Biochemist: The target is a SET domain-containing protein from Neobacillus drentensis, possibly just one domain of it, and the design is an 80-residue minibinder.

Target: MELFEVGECKYGRGIFATRNIYKGELIHEAPVIISPSSEYKKLKKTIFIEYVFWWGEDLEECALALGYGSLFNHSYTPNALYKLNLAQKTIDIYAHTDIKEGEEIMINYNGDPFDQTPVWFDVH

Starting design: QSSSILSPAQKAKYTPEQNAAFDEFDALVKRLKREGKMPQSVAGLYHAIKDADDYSAEELQDLYDNFYKDAIERLLKKYQ

Co-folded model of the target and the binder:
Amino acid sequence: MELFEVGECKYGRGIFATRNIYKGELIHEAPVIISPSSEYKKLKKTIFIEYVFWWGEDLEECALALGYGSLFNHSYTPNALYKLNLAQKTIDIYAHTDIKEGEEIMINYNGDPFDQTPVWFDVH
Amino acid sequence: QSSSILSPAQKAKYTPEQNAAFDEFDALVKRLKREGKMPQSVAGLYHAIKDADDYSAEELQDLYDNFYKDAIERLLKKYQ
């Protein structure tokens, strides 16, 4: 059984736990499409700006998460986190805290779950 | 020195105080790259600043006042 499902929320779709998930569990391995950072100028003028992850050892590339990777919503108090798996070319999403069945699974788009830096779409 | 986050044309659109803040942030970016510890937030701000050559000076001042200034200060403090 999948750990999560796509559900409806106020601002569109989100990812919701289908059972209790314990801190440290792997939730999803999202494969990515990778492009040079020069694509950022084009992406920042589209809805895809909200879905760009920086990629590579120096974060000089853009990545768009496939699978369910781009459907996880942002929180400044997240219950999940993501890590770049450069070898497998995936964004791997792990539980940051215990997550109860039915709870929305949310990540901090800044990567670090404690980073309070405003994300771009919050300042528009 | 010559490898700053901003081109000379971009620097001309900002005050000396704003450019000093960008220089300080650029130094943080270079350090984090050297250490192999670049966080998404730092990378995101770096690219937003570096690739903002398609904005007017007025738009850039709004971005600085409402976003860059606070983001730079926060990230400099967090990654001391």
């Amino acid at each position: 059984m999948e750990l999560f499902e796509v559900g409806e929320c106020k601002y569109g779709r989100g990812i919701f736990a289908t059972r209790n998930i314990y801190k440290g569990e792997l939730i999803h391995e999202a494969p990515v499409i990778i492009s040079p950072s020069s694509e950022y100028k084009k992406l920042k003028k589209t809805i895809f700006i909200e879905y760009v992850f920086w990629w590579g050892e120096d974060l000089e590339e853009c990545a768009l998460a496939l699978g369910y990777g781009s459907l996880f919503n942002h929180s400044y108090t997240p219950n999940a986190l993501y890590k770049l798996n450069l070898a497998q070319k995936t964004i791997d999403i792990y539980a940051h805290t215990d997550i109860k069945e039915g709870e929305e699974i949310m990540i901090n788009y800044n990567g670090d779950p404690f980073d309070q830096t405003p994300v771009w779409f919050d300042v528009h | 020195q010559s490898s700053s986050i901003l081109s000379p044309a971009q620097k001309a659109k900002y005050t000396p105080e704003q450019n000093a803040a960008f220089d300080e942030f650029d130094a943080l970016v270079k350090r984090l790259k050297r250490e192999g510890k670049m966080p998404q937030s730092v990378a995101g701000l770096y690219h937003a600043i570096k690739d903002a050559d398609d904005y007017s000076a007025e738009e850039l001042q709004d971005l600085y006042d409402n976003f860059y200034k606070d983001a730079i200060e926060r990230l400099l403090k967090k990654y001391q």

How does the binder sit?

Structural biologist: Both the structures and the verdicts on binding come from computation, not measurement. The binder's third helix lies across target W54 and L59, with Q40 and S41 near target N110 and D51 at target Y40. The following loop offers aspartates to target lysines, while the fourth and fifth helices lie near target W120 and T117, respectively.

Biochemist: What does H47->W do in the third helix?

Structural biologist: H47 rests against target W54 and E60 and hydrogen-bonds to the backbone of target L59. The mutant is inferior by the score and has no reliable docking. The indole may be too bulky to sit there and keep that bond.

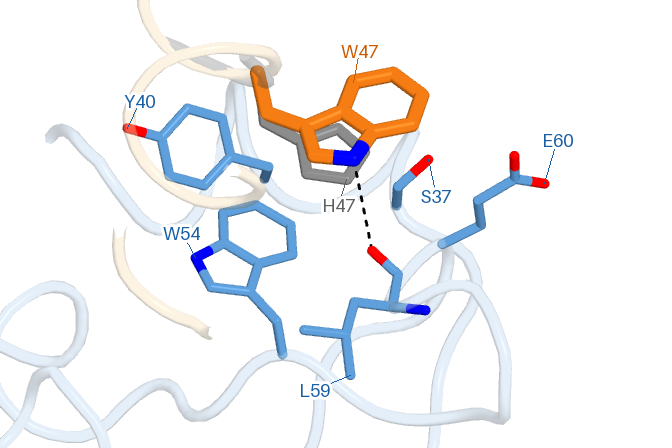
H47->W beside target W54, L59 and E60, with the old side chain gray, the new one orange and target residues blue. In every panel, a dashed line is a polar contact in that particular model; some don't hold up in repeat predictions, and the text doesn't count them.

Biochemist: And M38->L, in the loop before that helix?

Structural biologist: M38 leans on target L59. Predicted binding is essentially unchanged, so the parent stays. Leucine keeps the contact, suggesting that either hydrophobic side chain serves.

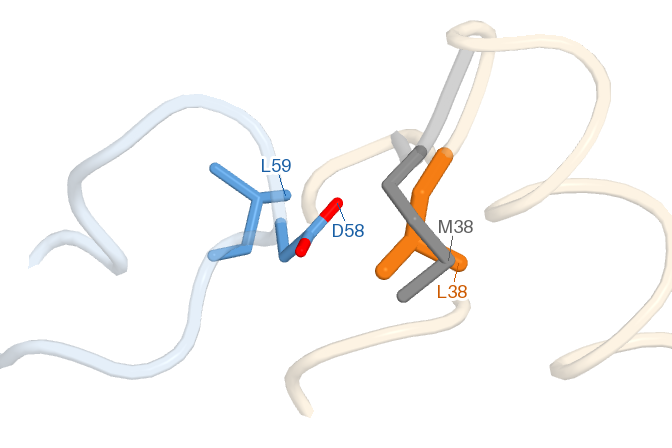
M38->L near target D58 and L59.

Biochemist: Suppose we combine H47->F, A48->V and F67->L.

Structural biologist: Besides H47's contacts, A48 grazes target Y40, and loop residue F67 lies against target P118, W120 and V123. The calculation strongly disfavors this mutant and cannot place it confidently. Losing a hydrogen bond and shrinking a hydrophobic contact could both matter, but the effects are inseparable here.

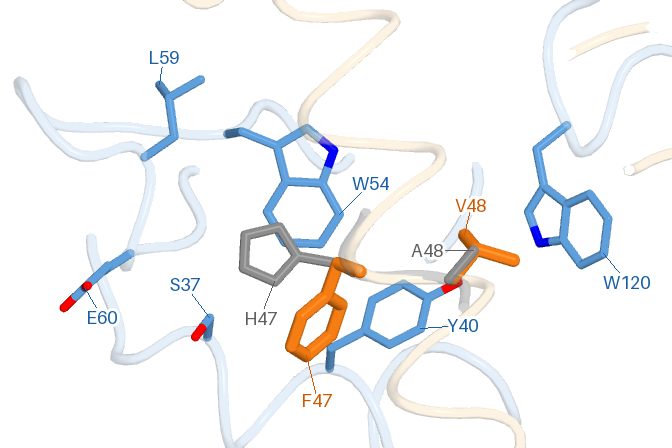
H47->F and A48->V near target Y40, W54, E60 and W120.

Biochemist: What about Q40->Y in the third helix?

Structural biologist: Q40 hydrogen-bonds to the backbone of target W54 and fits among target W54, L59, Y82 and N110. Predicted binding is greatly reduced, with no dependable pose. A rigid ring probably cannot reproduce the slender amide's fit and bond.

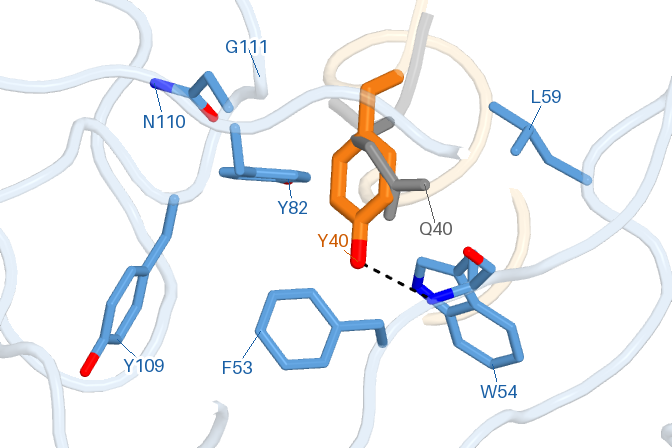
Q40->Y among target W54, L59, Y82 and N110.

Biochemist: How does S41->D fare with A71->K and L75->R?

Structural biologist: S41 touches target N110 and T117 and hydrogen-bonds to target D115. In the fifth helix, A71 brushes target T117 and L75 rests on it. The mutant is far inferior by the score, and its placement is uncertain. Aspartate might repel target D115, though any of the new charges could be responsible.

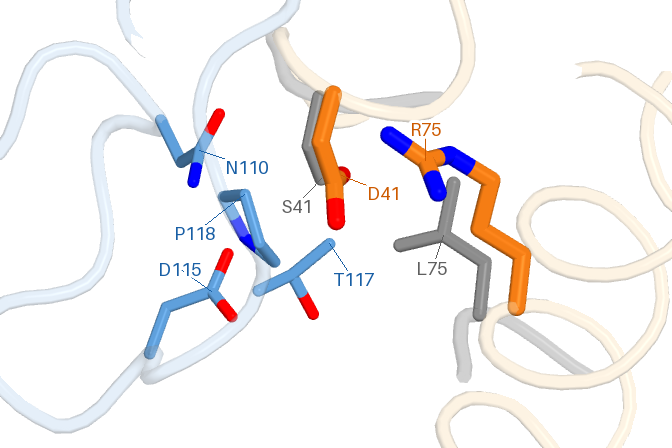
S41->D and L75->R near target N110, D115 and T117.

Biochemist: What happens with Q40->L?

Structural biologist: This replaces the amide bonded to the target's W54 backbone. It is strongly disfavored by the calculation, which finds no convincing complex. Leucine is close to glutamine in size, so I suspect the missing polar group matters more than bulk.

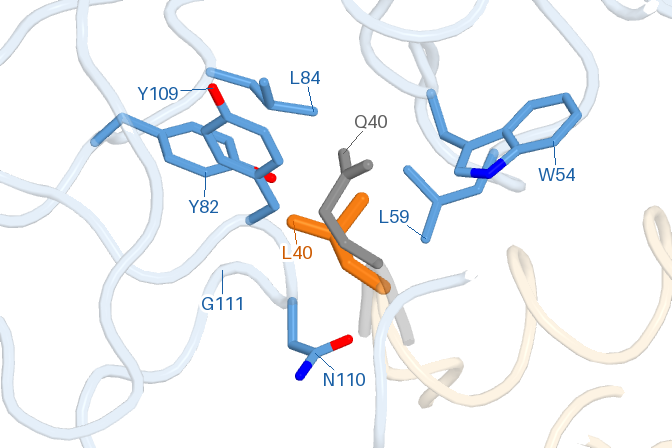
Q40->L near target W54, Y82 and N110.

Biochemist: Take D53->Y, A71->L and R74->H together.

Structural biologist: Loop residue D53 forms a salt bridge with target K41, A71 skims target T117, and R74 lies along target Q116 and T117. Predicted binding is sharply reduced, without a trustworthy pose. The lost charge pair is one possible cause, and the altered fifth helix another.

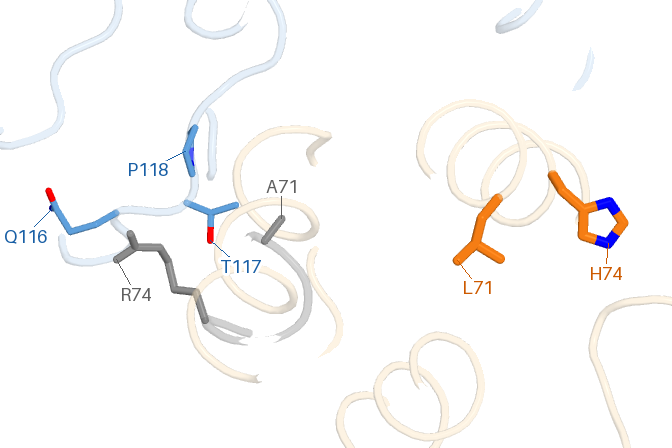
R74->H and A71->L near target Q116, T117 and P118, with the mutant laid onto the parent's pose.

Biochemist: And the smaller side chain of Q40->V?

Structural biologist: Again, glutamine reaches target Y82 and the target's W54 backbone. Valine is inferior by the score and leaves the docking unresolved. Like tyrosine and leucine it lacks the amide, which may be their shared problem.

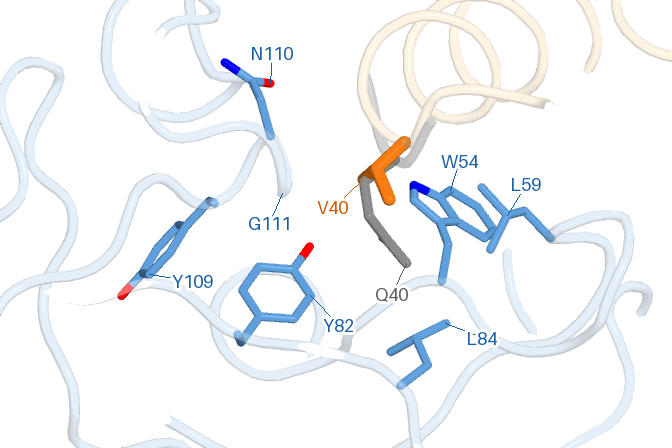
Q40->V near target W54, L59 and Y82.

Biochemist: What does L75->F do in the fifth helix?

Structural biologist: L75 sits on target T117. Predicted binding is improved, and this mutant becomes the parent. Phenylalanine keeps the same partner, perhaps covering its methyl group more fully. Yet binder L63 leaves target W120, binder R74 leaves target T117, and binder K78 loses its salt bridge to target D112, so the contacts do not fully explain the gain.

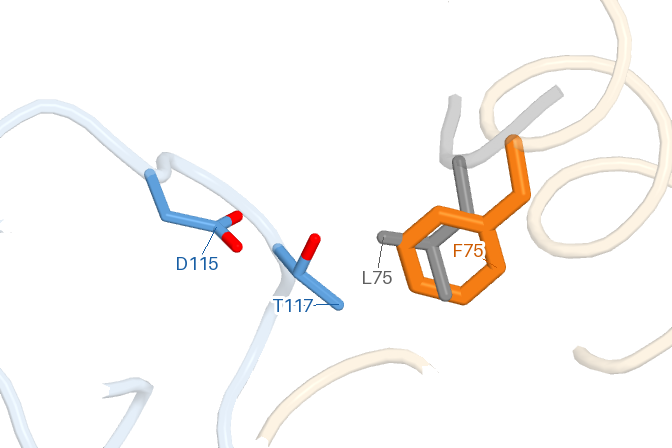
L75->F beside target D115 and T117.

Biochemist: On that parent, what about H47->F alone?

Structural biologist: H47 now touches target Y40, W54 and E60, still bonding to the target's L59 backbone. The calculation disfavors the substitution. Phenylalanine keeps the packing and adds target S37, but cannot make the hydrogen bond, which plausibly accounts for the cost in this setting.

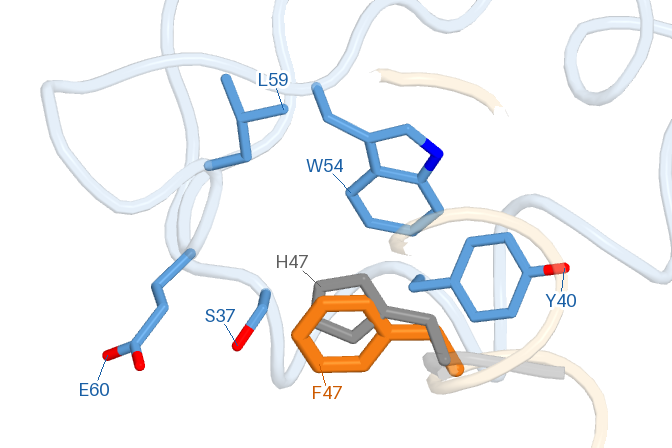
H47->F among target S37, Y40, W54, L59 and E60.

Biochemist: How about D51->Y, farther along the third helix?

Structural biologist: D51 contacts target Y40, and its backbone hydrogen-bonds to target K44. The mutant is superior by the score and is carried forward. Tyrosine retains both interactions, spreads over target S37, S38 and K41, and hydrogen-bonds to that S37. A broad ring with a polar tip seems to suit this partly polar surface. Meanwhile, binder H47 loses its contact with target E60 and its bond to target L59.

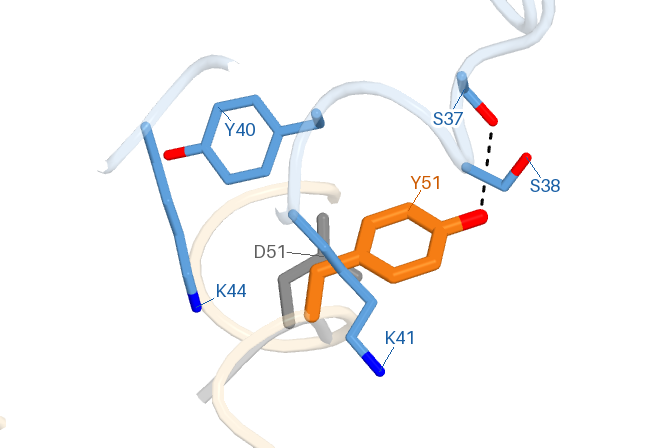
D51->Y beside target S37, S38, Y40, K41 and K44.

Biochemist: What comes of A43->I, A52->M and Y55->A?

Structural biologist: A43, in the third helix, nestles against target W54 and L59, while loop residues A52 and Y55 lightly touch target K44. Predicted binding is much reduced. I43 keeps its partners, M52 stays marginal and A55 has no lasting contact. Binder D54 also loses its salt bridges to target K44 and K45. Crowding at binder position 43 or a shifted loop could explain it.

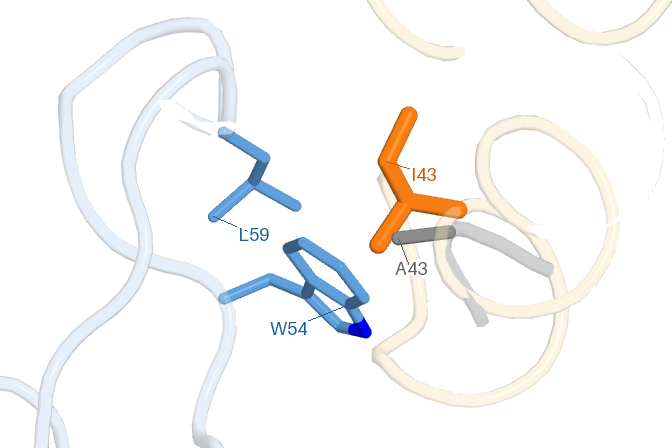
A43->I against target W54 and L59.

Biochemist: And the set K33->R, D53->N and D54->E?

Structural biologist: K33, in the second helix, touches target D58 and pairs with target E60. D53 pairs with target K41, and D54 with target K44 and K45. This mutant is disfavored by the calculation. R33 keeps its salt bridge and adds a bond to the target's D58 backbone, but N53 only grazes the lysines and E54 pairs with target K44 alone. The weakened charge pairing in the loop may outweigh what arginine adds.

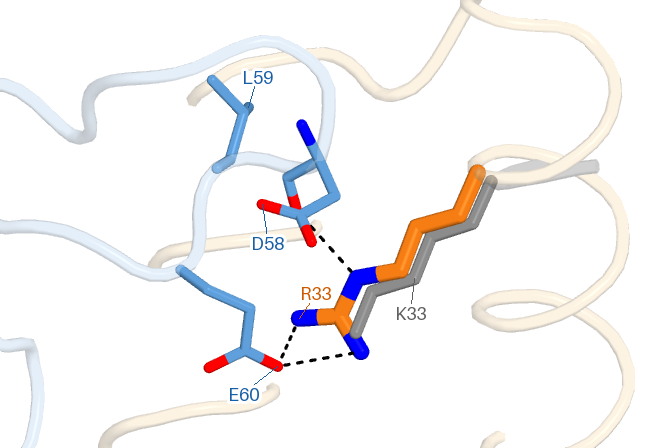
K33->R near target D58, L59 and E60.

Biochemist: What about A48->M in the third helix?

Structural biologist: A48 hardly reaches target Y40. The score is about level, and the parent is retained. Methionine reaches target W120, but binder F67 loses target V123, possibly an even trade.

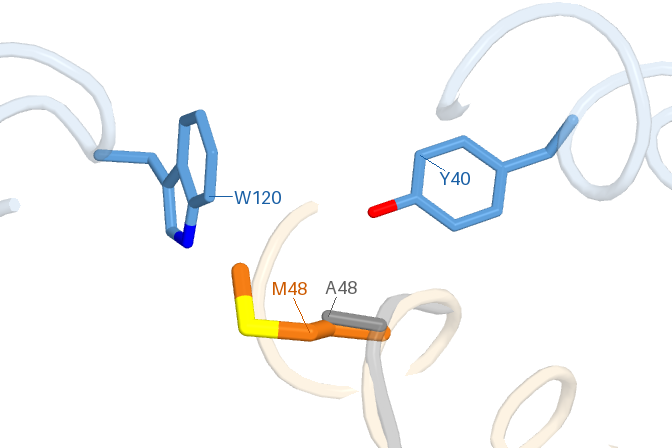
A48->M near target Y40 and W120.

Biochemist: Consider P39->T, H47->F and A71->N together.

Structural biologist: Loop residue P39 brushes target L59, H47 now packs only against target W54, and A71 has no consistent partner. The calculation favors this mutant, making it the parent. F47 contacts target S37, W54 and E60, while T39 grazes target L59 and N71 grazes target T117 and P118. With histidine's hydrogen bond already gone, phenylalanine may now add packing at little cost. Still, no single substitution can take the credit.

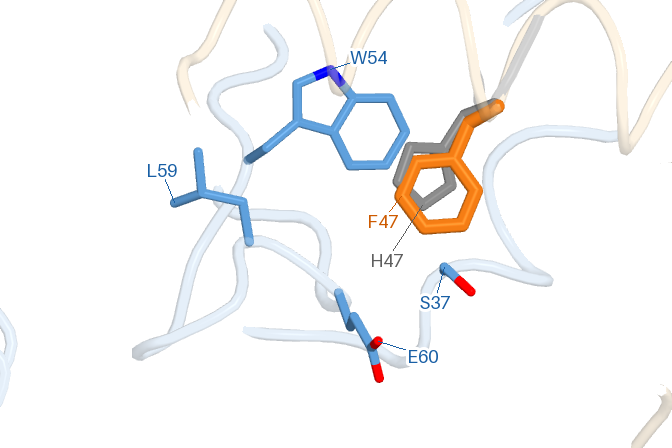
H47->F near target S37, W54, L59 and E60.

Biochemist: What does G44->E do in the third helix?

Structural biologist: G44 is barely in contact with target W54. Predicted binding stays about the same, so glycine remains. Glutamate hydrogen-bonds to target Y40 and W54 and lies against target W54 and W120. The cost of stripping water from its charge may cancel those gains.

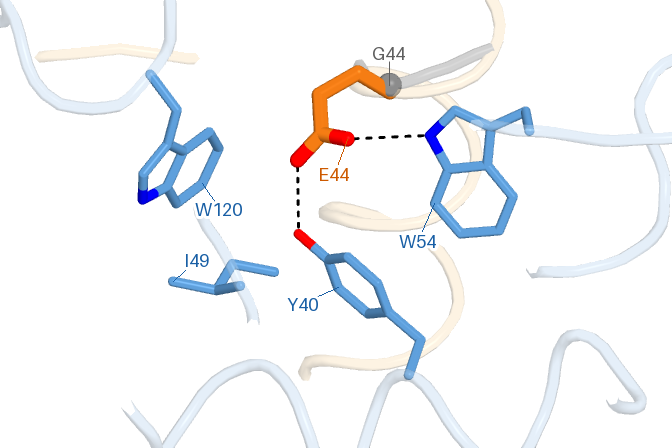
G44->E among target Y40, W54 and W120.

Biochemist: And S41->T with A43->G and Y55->F?

Structural biologist: S41 bonds to target D115 beside target N110 and T117, A43 meets target W54 and L59, and Y55 now rests on target K44. The mutant is far inferior by the score. All the new residues make only glancing contacts, and the bond to target D115 disappears. These sites seem to need a close fit, though I cannot apportion the loss.

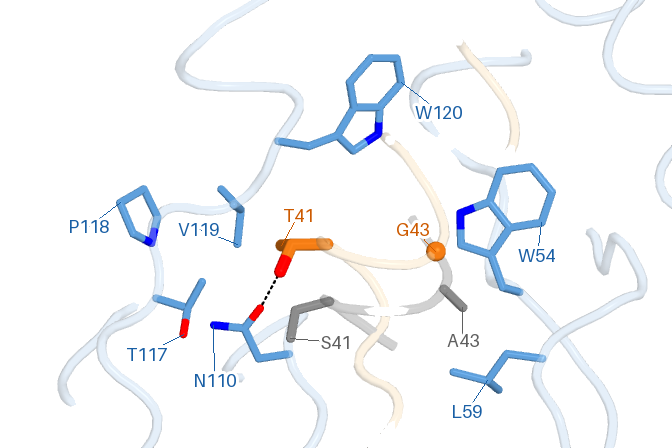
S41->T and A43->G near target W54, L59, N110 and T117.

Biochemist: What about F47->L?

Structural biologist: F47 spans target S37, W54 and E60. With leucine, predicted binding is reduced. It keeps target S37 and W54 but misses E60, suggesting that a flat ring of moderate size fills the space better.

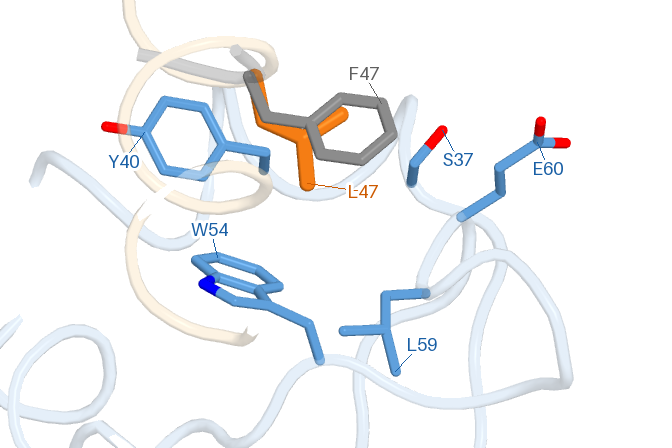
F47->L near target S37, W54 and E60.

Biochemist: How does Q40->V behave in this parent?

Structural biologist: Q40 still bonds to the target's W54 backbone and touches target W54, Y82 and N110. The calculation strongly disfavors the substitution. Valine contacts only target L59 and N110, and binder M38 loses target L59. This supports the inference that glutamine's reach and amide anchor the helix.

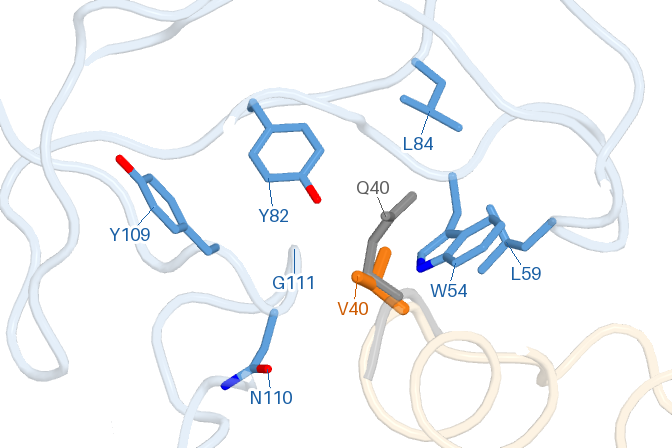
Q40->V near target W54, L59, Y82 and N110.

Biochemist: Which design comes out best overall?

Structural biologist: The one carrying P39->T, H47->F, D51->Y, A71->N and L75->F. It is far superior to the start by the score, with a confidently predicted interface.

Its sequence is: QSSSILSPAQKAKYTPEQNAAFDEFDALVKRLKREGKMTQSVAGLYFAIKYADDYSAEELQDLYDNFYKDNIERFLKKYQ

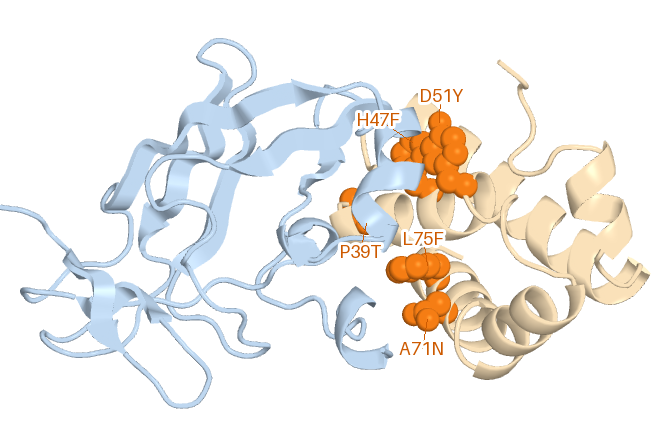
The final complex, with the target pale blue, the binder pale orange and side chains that differ from the start as orange spheres.

Biochemist: So what does this target want from a binder?

Structural biologist: The predictions favor glutamine at binder position 40, bonded to the target's W54 backbone, tyrosine at 51 across target S37 to K41, and phenylalanine at 75 on target T117. At binder position 47 they favor a moderate ring: histidine while it bonds to the target's L59 backbone, or phenylalanine in the final setting. Methionine or leucine serves at 38.

On less direct evidence from combined substitutions, they favor keeping binder S41 at target D115, A43 against target W54 and L59, and D53 and D54 facing the target's lysines. Binder K33 also pairs with target E60 in the best design.

They argue against hydrophobic or aromatic replacements for binder Q40, tryptophan or leucine at 47, and disturbing the loop's salt bridges. Extra contacts from binder positions 44 and 48 bring no predicted gain.